# Fitting a nanobody to a DUF424 protein

This site posed a problem of mixed chemistry. Aromatic and branched hydrocarbon side chains lay among polar groups and accessible backbone, so a binder had to cover greasy surface without stranding hydrogen-bonding partners. The target was a DUF424 domain-containing protein from Parvarchaeum, and the binder was a 122-residue nanobody.

Target sequence: MAFSMKIHNKGESNEIIAVCDSALLGKTLNDDEKEIEFLVSPDFYGNETLEWDEIKIALIRGSNINIIGNDVVELASKEGIINQNNTIDINGIKHAQVYVI

Starting binder: QVQLQESGGGLVQAGGSLRLSCAASGNTYGINIMGWYRQAPGKERELVAGINNNGNTKYADSVKGRFTISRDNAKNTVYLQMNSLKPEDTAVYYCAVKVWNPRNPLSYYDYWGQGTQVTVSS

The two are predicted to dock like this:
Amino acid sequence: MAFSMKIHNKGESNEIIAVCDSALLGKTLNDDEKEIEFLVSPDFYGNETLEWDEIKIALIRGSNINIIGNDVVELASKEGIINQNNTIDINGIKHAQVYVI
Amino acid sequence: QVQLQESGGGLVQAGGSLRLSCAASGNTYGINIMGWYRQAPGKERELVAGINNNGNTKYADSVKGRFTISRDNAKNTVYLQMNSLKPEDTAVYYCAVKVWNPRNPLSYYDYWGQGTQVTVSS
Repeated sequence: MAFSMKIHNKGESNEIIAVCDSALLGKTLNDDEKEIEFLVSPDFYGNETLEWDEIKIALIRGSNINIIGNDVVELASKEGIINQNNTIDINGIKHAQVYVI
Repeated sequence: QVQLQESGGGLVQAGGSLRLSCAASGNTYGINIMGWYRQAPGKERELVAGINNNGNTKYADSVKGRFTISRDNAKNTVYLQMNSLKPEDTAVYYCAVKVWNPRNPLSYYDYWGQGTQVTVSS
């Protein structure tokens, strides 16, 4: 399994760690029922091929996270980074966000 | 578009309790943070309590130990249990939510309720 990651506003209070399954990069996810059209953009998720161990280290820092893809969501849920009951389904693809309060 | 409907405000004597509710409707997928703010006359709006979708909470110092925020994600509803109310808690209480912005994922949409009056008499 391979992932892409980009860290936005690194070191600032509004830091966001964006991760996707690499297979989703460049795809547009459409869900007519939820009125979603979402491009899995390399501008937001990066354009990399990374392994889970590197991704996990970033995601446990306690920053805001935005993750998309069934593989990254499953792994993050197993690690307790997200609650899988609070994921959003976009036409069969899971999306989760945790914003630090 | 998200619509917020607040309820549970009113007049209560000091030491009493109220429970505020706020139900979100419309396009409610992607609601991330839900919270309560208040504004007393002549004062700026202040955060009272917030809760994220992992259940992490934050409280204003002035309400810690007296107020409890909770949410029911299945109902898209946030609650504020207000105990040991003081005249200083008198304000208009606003529900607010932050919702995922798929067009600019570095930002979010903010939606606000119309507010509900809480009046605490001595």

All structures and binding outcomes here came from computation, not experiment. Numbering runs sequentially along each chain, without an antibody scheme. Each trial made replacements in the best design so far, called the reference, and residues belong to the binder unless marked as the target's.

## Trial 1: Y29R and S107R

Y29 in CDR1 lay against target K34, I36 and I88, while S107 in CDR3 grazed target Y99. Compared with the starting design, Y29R with S107R produced looser predicted binding.

R29 hydrogen-bonded to the backbone of target K34 but lost target I36, and R107 remained peripheral. Positive charge beside a lysine may have been unwelcome, though neither replacement was tested alone.

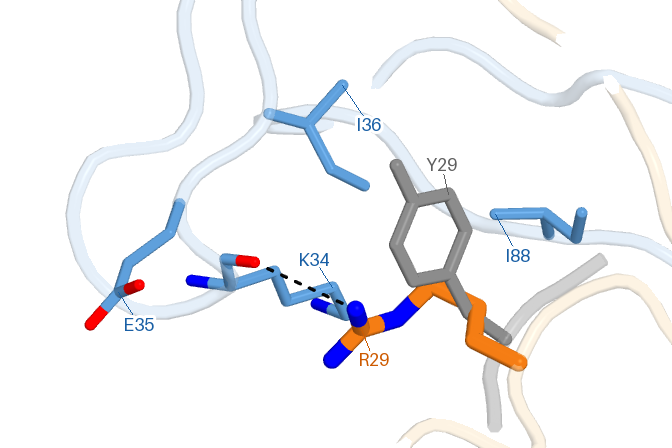
Y29R beside target K34, I36 and I88, with the old side chain gray, the new one orange and target residues blue. In every panel, a dashed line is a polar contact in that particular model; some don't hold up in repeat predictions, and the text doesn't count them.

## Trial 2: Y29F

Y29F removed the hydroxyl from that same tyrosine. Were the binder to take it on, the model indicated, binding would stay about the same.

F29 kept only target K34, suggesting that the tyrosine's other contacts were dispensable or offset by a new hydrogen bond from N32 to the backbone of target Q97. The reference stayed.

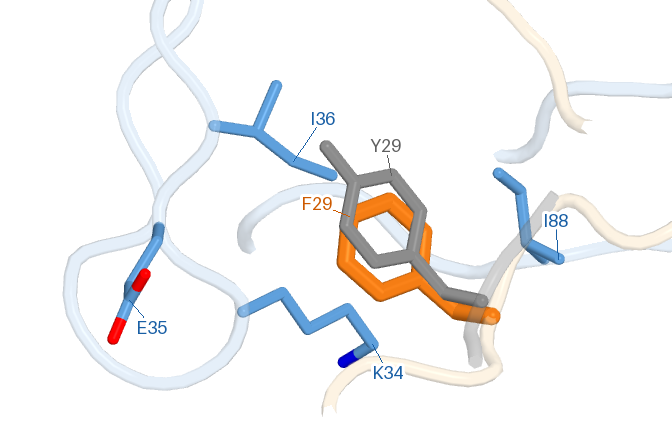
Y29F near target K34, I36 and I88.

## Trial 3: N32D and G50L

N32 in CDR1 rested on target Y99, and G50 in CDR2 hardly reached target I101. With N32D and G50L, the predicted interaction suffered.

D32 bonded to the backbone of target Y99 and L50 met target I101, so the contacts did not explain the loss. Burying a charge or crowding the glycine's position could have been costly.

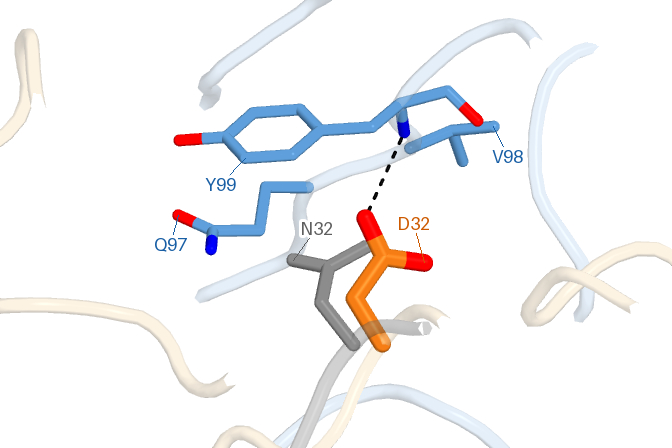
N32D beside target Q97, V98 and Y99.

## Trial 4: P102I and N104D

In CDR3, P102 touched target F38, and N104 had no lasting contact. Given P102I and N104D, the binder was expected to bind better, and this became the reference.

I102 still met target F38, D104 stayed clear, and N54 gained contact with target I82. Isoleucine may have fitted the aromatic ring better, but the credit belonged to the pair.

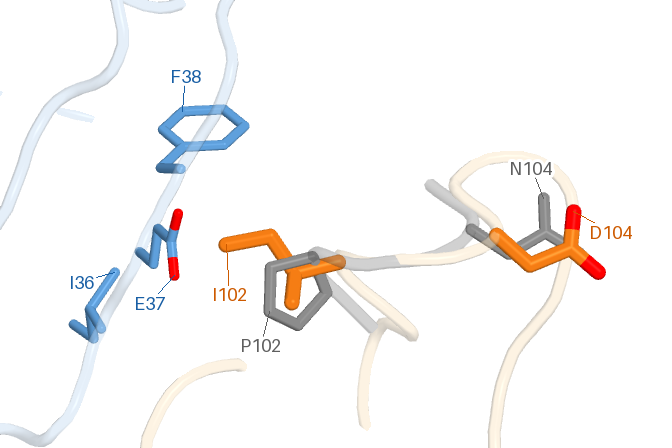
P102I and N104D near target I36, E37 and F38.

## Trial 5: P105Y and L106G

P105 and L106 in CDR3 both leaned on target F44, with L106 also touching target H8. The binder carrying P105Y and L106G fell far below the reference in predicted binding.

Y105 reached target F38, S41 and F44 and bonded to the backbone of target L39, while G106 made only glancing contacts. Losing the leucine's bulk, or loosening the loop, probably outweighed the additions.

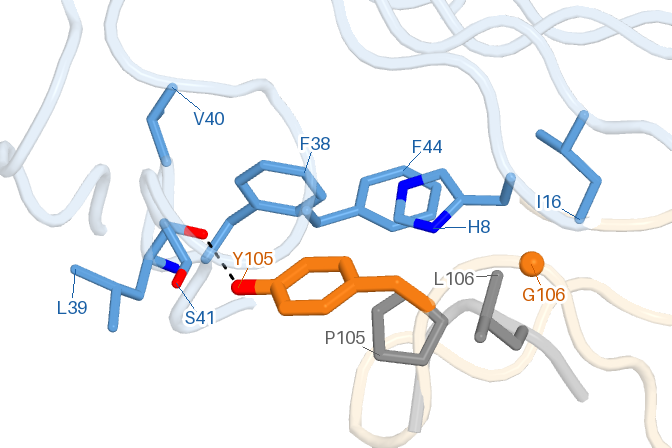
P105Y and L106G among target H8, I16, F38, L39, S41 and F44.

## Trial 6: W100V and L106K

W100 in CDR3 spanned target F38, H95 and Q97, and L106 covered target H8 and F44. W100V with L106K sharply weakened predicted affinity.

V100 touched only target Q97 and Y99, while K106 kept the leucine's partners and added target I16. Valine was probably too small, and lysine brought charge to a largely nonpolar patch.

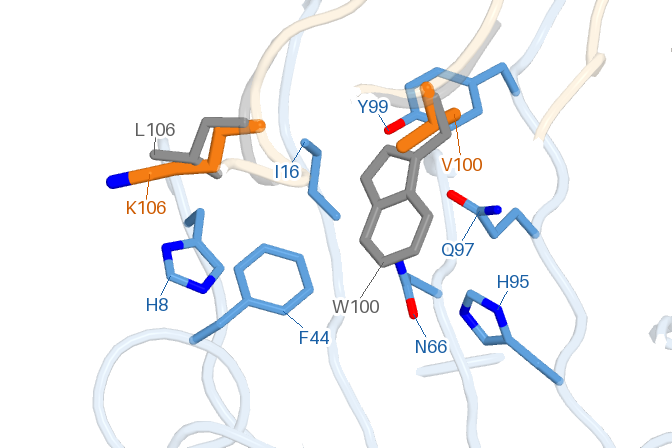
W100V and L106K among target H8, I16, F44, H95, Q97 and Y99.

## Trial 7: N32L

In the reference, N32 touched target Y99 and hydrogen-bonded to its backbone. N32L produced tighter computed binding and was carried forward.

L32 gave up that bond but lay against both target Q97 and Y99, and N54 gained a hydrogen bond to target N86. This lone replacement suggested that nonpolar coverage here was worth more than the asparagine's bond.

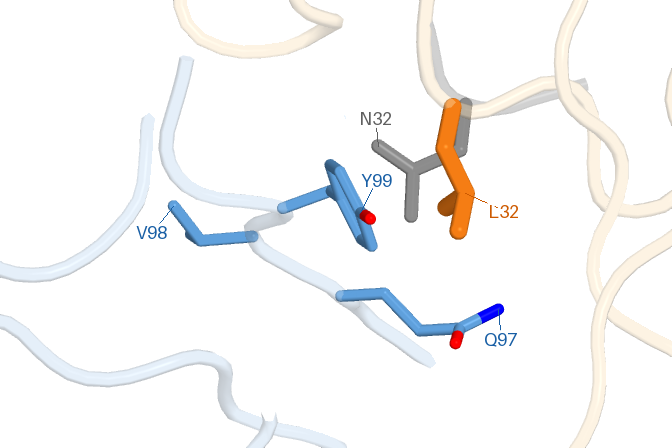
N32L beside target Q97, V98 and Y99.

## Trial 8: N56P and L106S

N56 in CDR2 skimmed target I101, while L106 sat on target H8 and F44. The predicted result of N56P with L106S was a large loss of binding.

P56 stayed marginal, and S106 only brushed its neighbors. As with glycine, a small residue likely left the patch uncovered, although proline could also have strained CDR2.

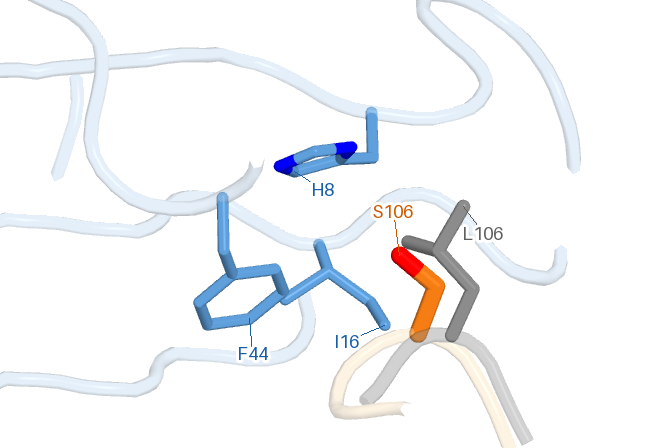
L106S near target H8, I16 and F44.

## Trial 9: T57S and L106P

T57 in CDR2 scarcely met target I101, and L106 again started on target H8 and F44. The modelled interaction suffered with T57S and L106P.

S57 remained at the edge and P106 kept both partners, so the contacts offered no clear explanation. Proline may have constrained the loop unfavorably.

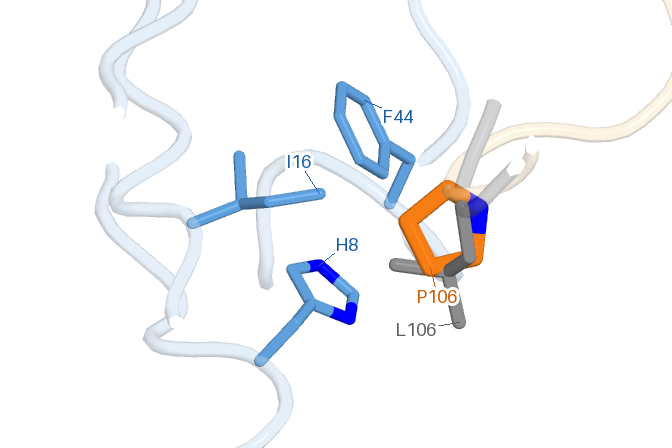
L106P near target H8, I16 and F44.

## Trial 10: N56I and L106Y

This trial revisited N56, at the fringe of target I101, and L106, against target H8 and F44. Given N56I and L106Y, the binder was predicted to bind worse.

I56 settled onto target I101, while Y106 kept the leucine's partners and bonded to the backbone of target D43. The added contacts did not account for the result; perhaps the ring fitted less comfortably.

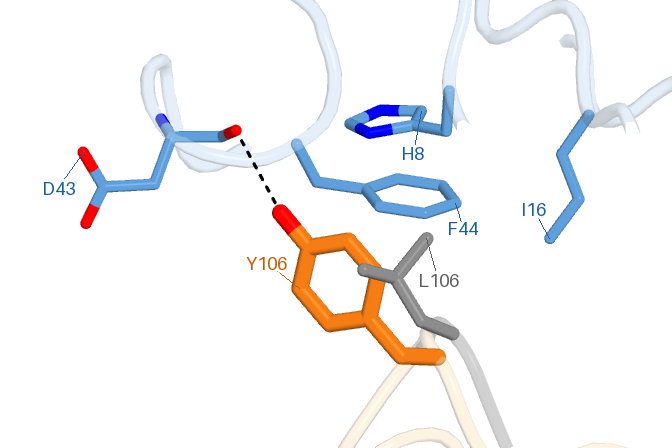
L106Y among target H8, I16, D43 and F44.

## Trial 11: W100I and Y108Q

W100 bridged target F38, H95 and Q97, and Y108 in CDR3 rested on target Y99. Carrying W100I and Y108Q, the binder greatly underperformed the reference in the prediction.

I100 retained only target Q97, while Q108 still touched target Y99. Like valine, isoleucine apparently could not match the reach of tryptophan's broad ring.

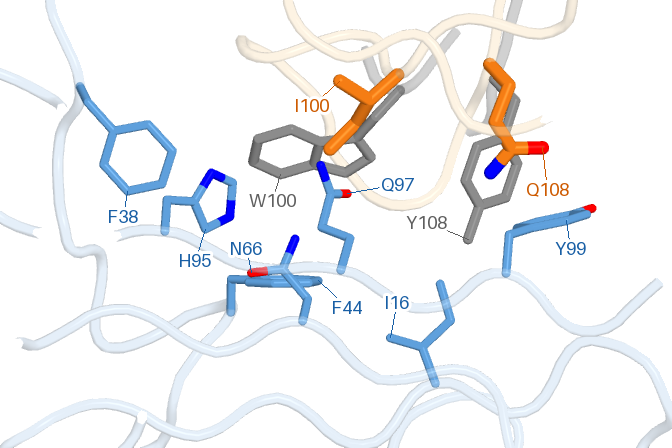
W100I and Y108Q among target F38, H95, Q97 and Y99.

## Trial 12: I51T and Y108R

I51 in CDR2 made little contact with target I101, whereas Y108 lay against target Y99. Together, I51T and Y108R weakened predicted affinity.

The partners were unchanged, leaving the cause unclear. Arginine may have been a poorer match for the target's ring, or threonine may have disturbed the nanobody's own packing.

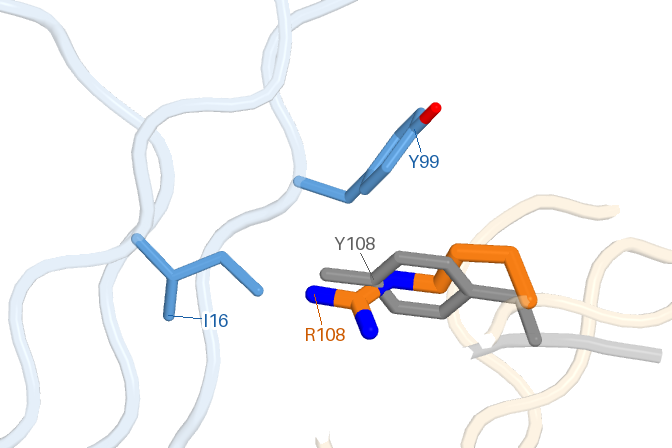
Y108R near target I16 and Y99.

## Trial 13: G30F and L32I

G30 in CDR1 only grazed target I88 and Q97, while L32 covered target Q97 and Y99. G30F with L32I produced tighter predicted binding, making a new reference.

F30 nestled among target I36, F38, I88, I90 and H95, while I32 kept the leucine's partners. Y29 lost target I90 and H95, and W100 gained target F44. Filling a hydrophobic hollow with phenylalanine was the likeliest benefit, though it was not tested alone.

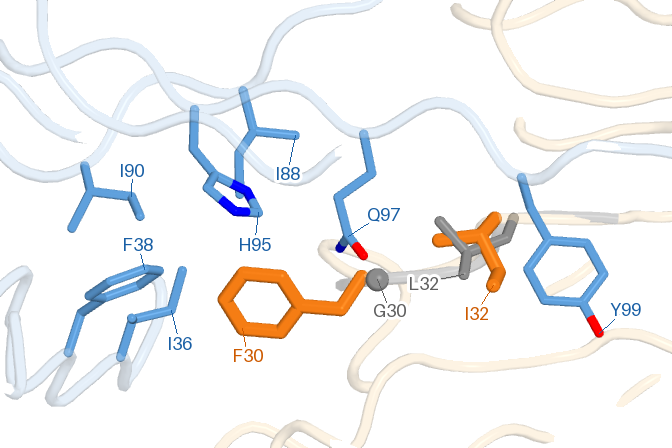
G30F and L32I among target I36, F38, I88, I90, H95, Q97 and Y99.

## Trial 14: T57I

T57 lay at the margin of target I101. With T57I, the model foresaw essentially no change in binding, and the reference stayed.

I57 made no persistent contact, so its extra hydrocarbon presumably had nothing to cover.

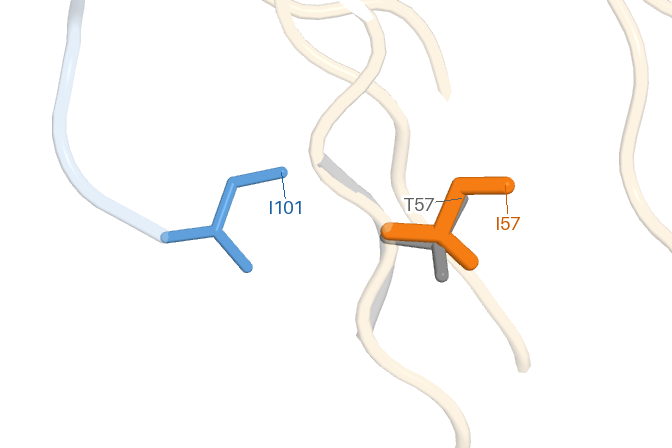
T57I near target I101.

## Trial 15: I32T and N52L

I32 touched target Q97 and Y99, while N52 in CDR2 bonded to the backbone of target Y99 and met target I101. The computed interaction suffered under I32T and N52L.

T32 lost target Q97, and L52 touched target Y99 and I101 without the hydrogen bond. Nearby N54 also lost its bonds to the backbone of target I81 and N83, suggesting a disturbed polar network.

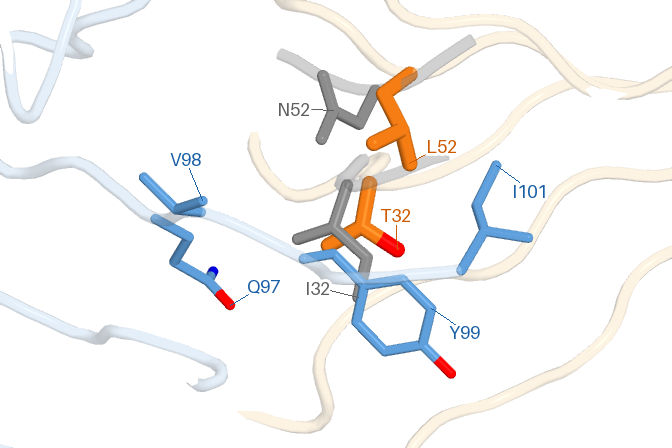
I32T and N52L beside target Q97, V98, Y99 and I101.

## Trial 16: I32K and Y108I

I32 and Y108 both touched target Y99, and I32 also met target Q97. Given I32K and Y108I, the binder was expected to bind less well.

K32 kept both partners, but I108 lost steady contact and N54 left target V98. Added charge or the missing ring could have been responsible.

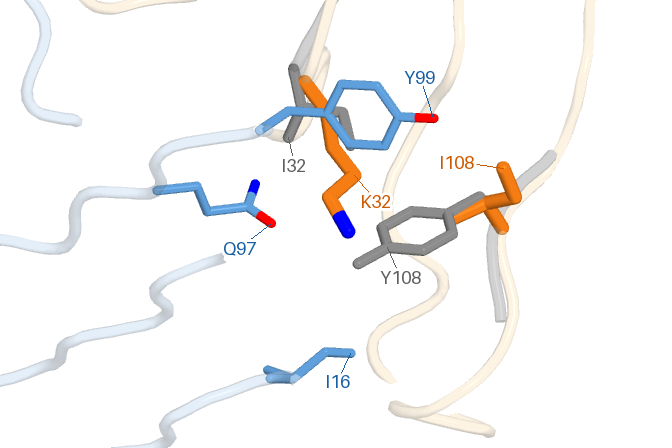
I32K and Y108I near target I16, Q97 and Y99.

## Trial 17: N53Y and W100Y

N53 in CDR2 hydrogen-bonded to the backbone of target Q97 and, through its own backbone, to target N86. W100 touched target F38, F44, N66, H95 and Q97. The binder carrying N53Y and W100Y trailed the reference by a wide predicted margin.

Y53 lay on target N86, T87 and I88 but lost the bond to target Q97. Y100 kept just a hydrogen bond to target H95, suggesting that an aromatic ring alone could not stand in for tryptophan.

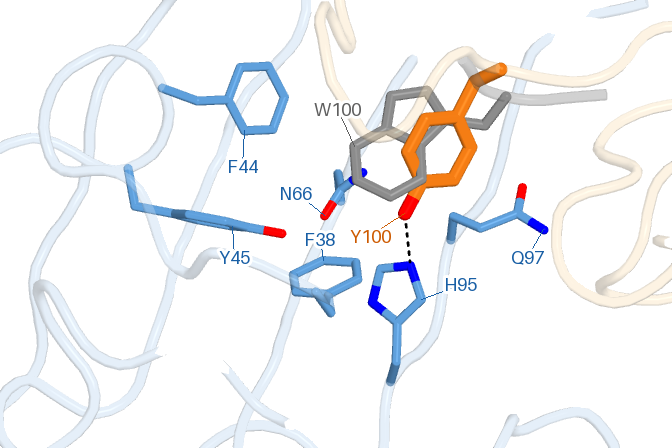
W100Y among target F38, F44, N66, H95 and Q97.

## The final design

The best design came from trial 13 and carried G30F, N32I, P102I and N104D. Its predicted binding was far better than the start's, with a confidently modelled interface.

Final binder: QVQLQESGGGLVQAGGSLRLSCAASGNTYFIIIMGWYRQAPGKERELVAGINNNGNTKYADSVKGRFTISRDNAKNTVYLQMNSLKPEDTAVYYCAVKVWNIRDPLSYYDYWGQGTQVTVSS

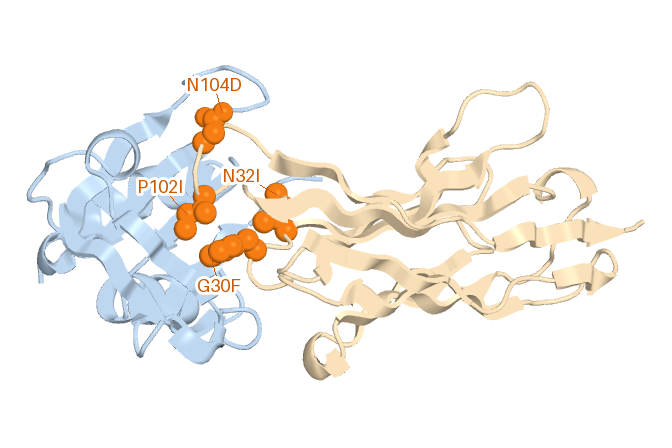
The final complex, with the target pale blue, the binder pale orange and side chains that differ from the start as orange spheres.

## What this target wants

The predictions favored large rings over the target's hydrophobic surface: F30 among target I36, F38, I88, I90 and H95, and W100 across target F38, F44, H95 and Q97. They favored branched nonpolar side chains at 32 against target Q97 and Y99, at 102 against target F38, and at 106 against target H8 and F44. Y108 supplied a ring beside target Y99.

CDR2 appeared to need its polar groups, with N52, N53 and N54 bonding to the target's backbone. Positions 29 and 57 each tolerated an uncharged replacement.

The predictions argued most strongly against shrinking W100 or trimming L106 to glycine or serine, and also against charge at 32 or replacing N52 or N53. These warnings all came from paired replacements, so individual blame remained an inference.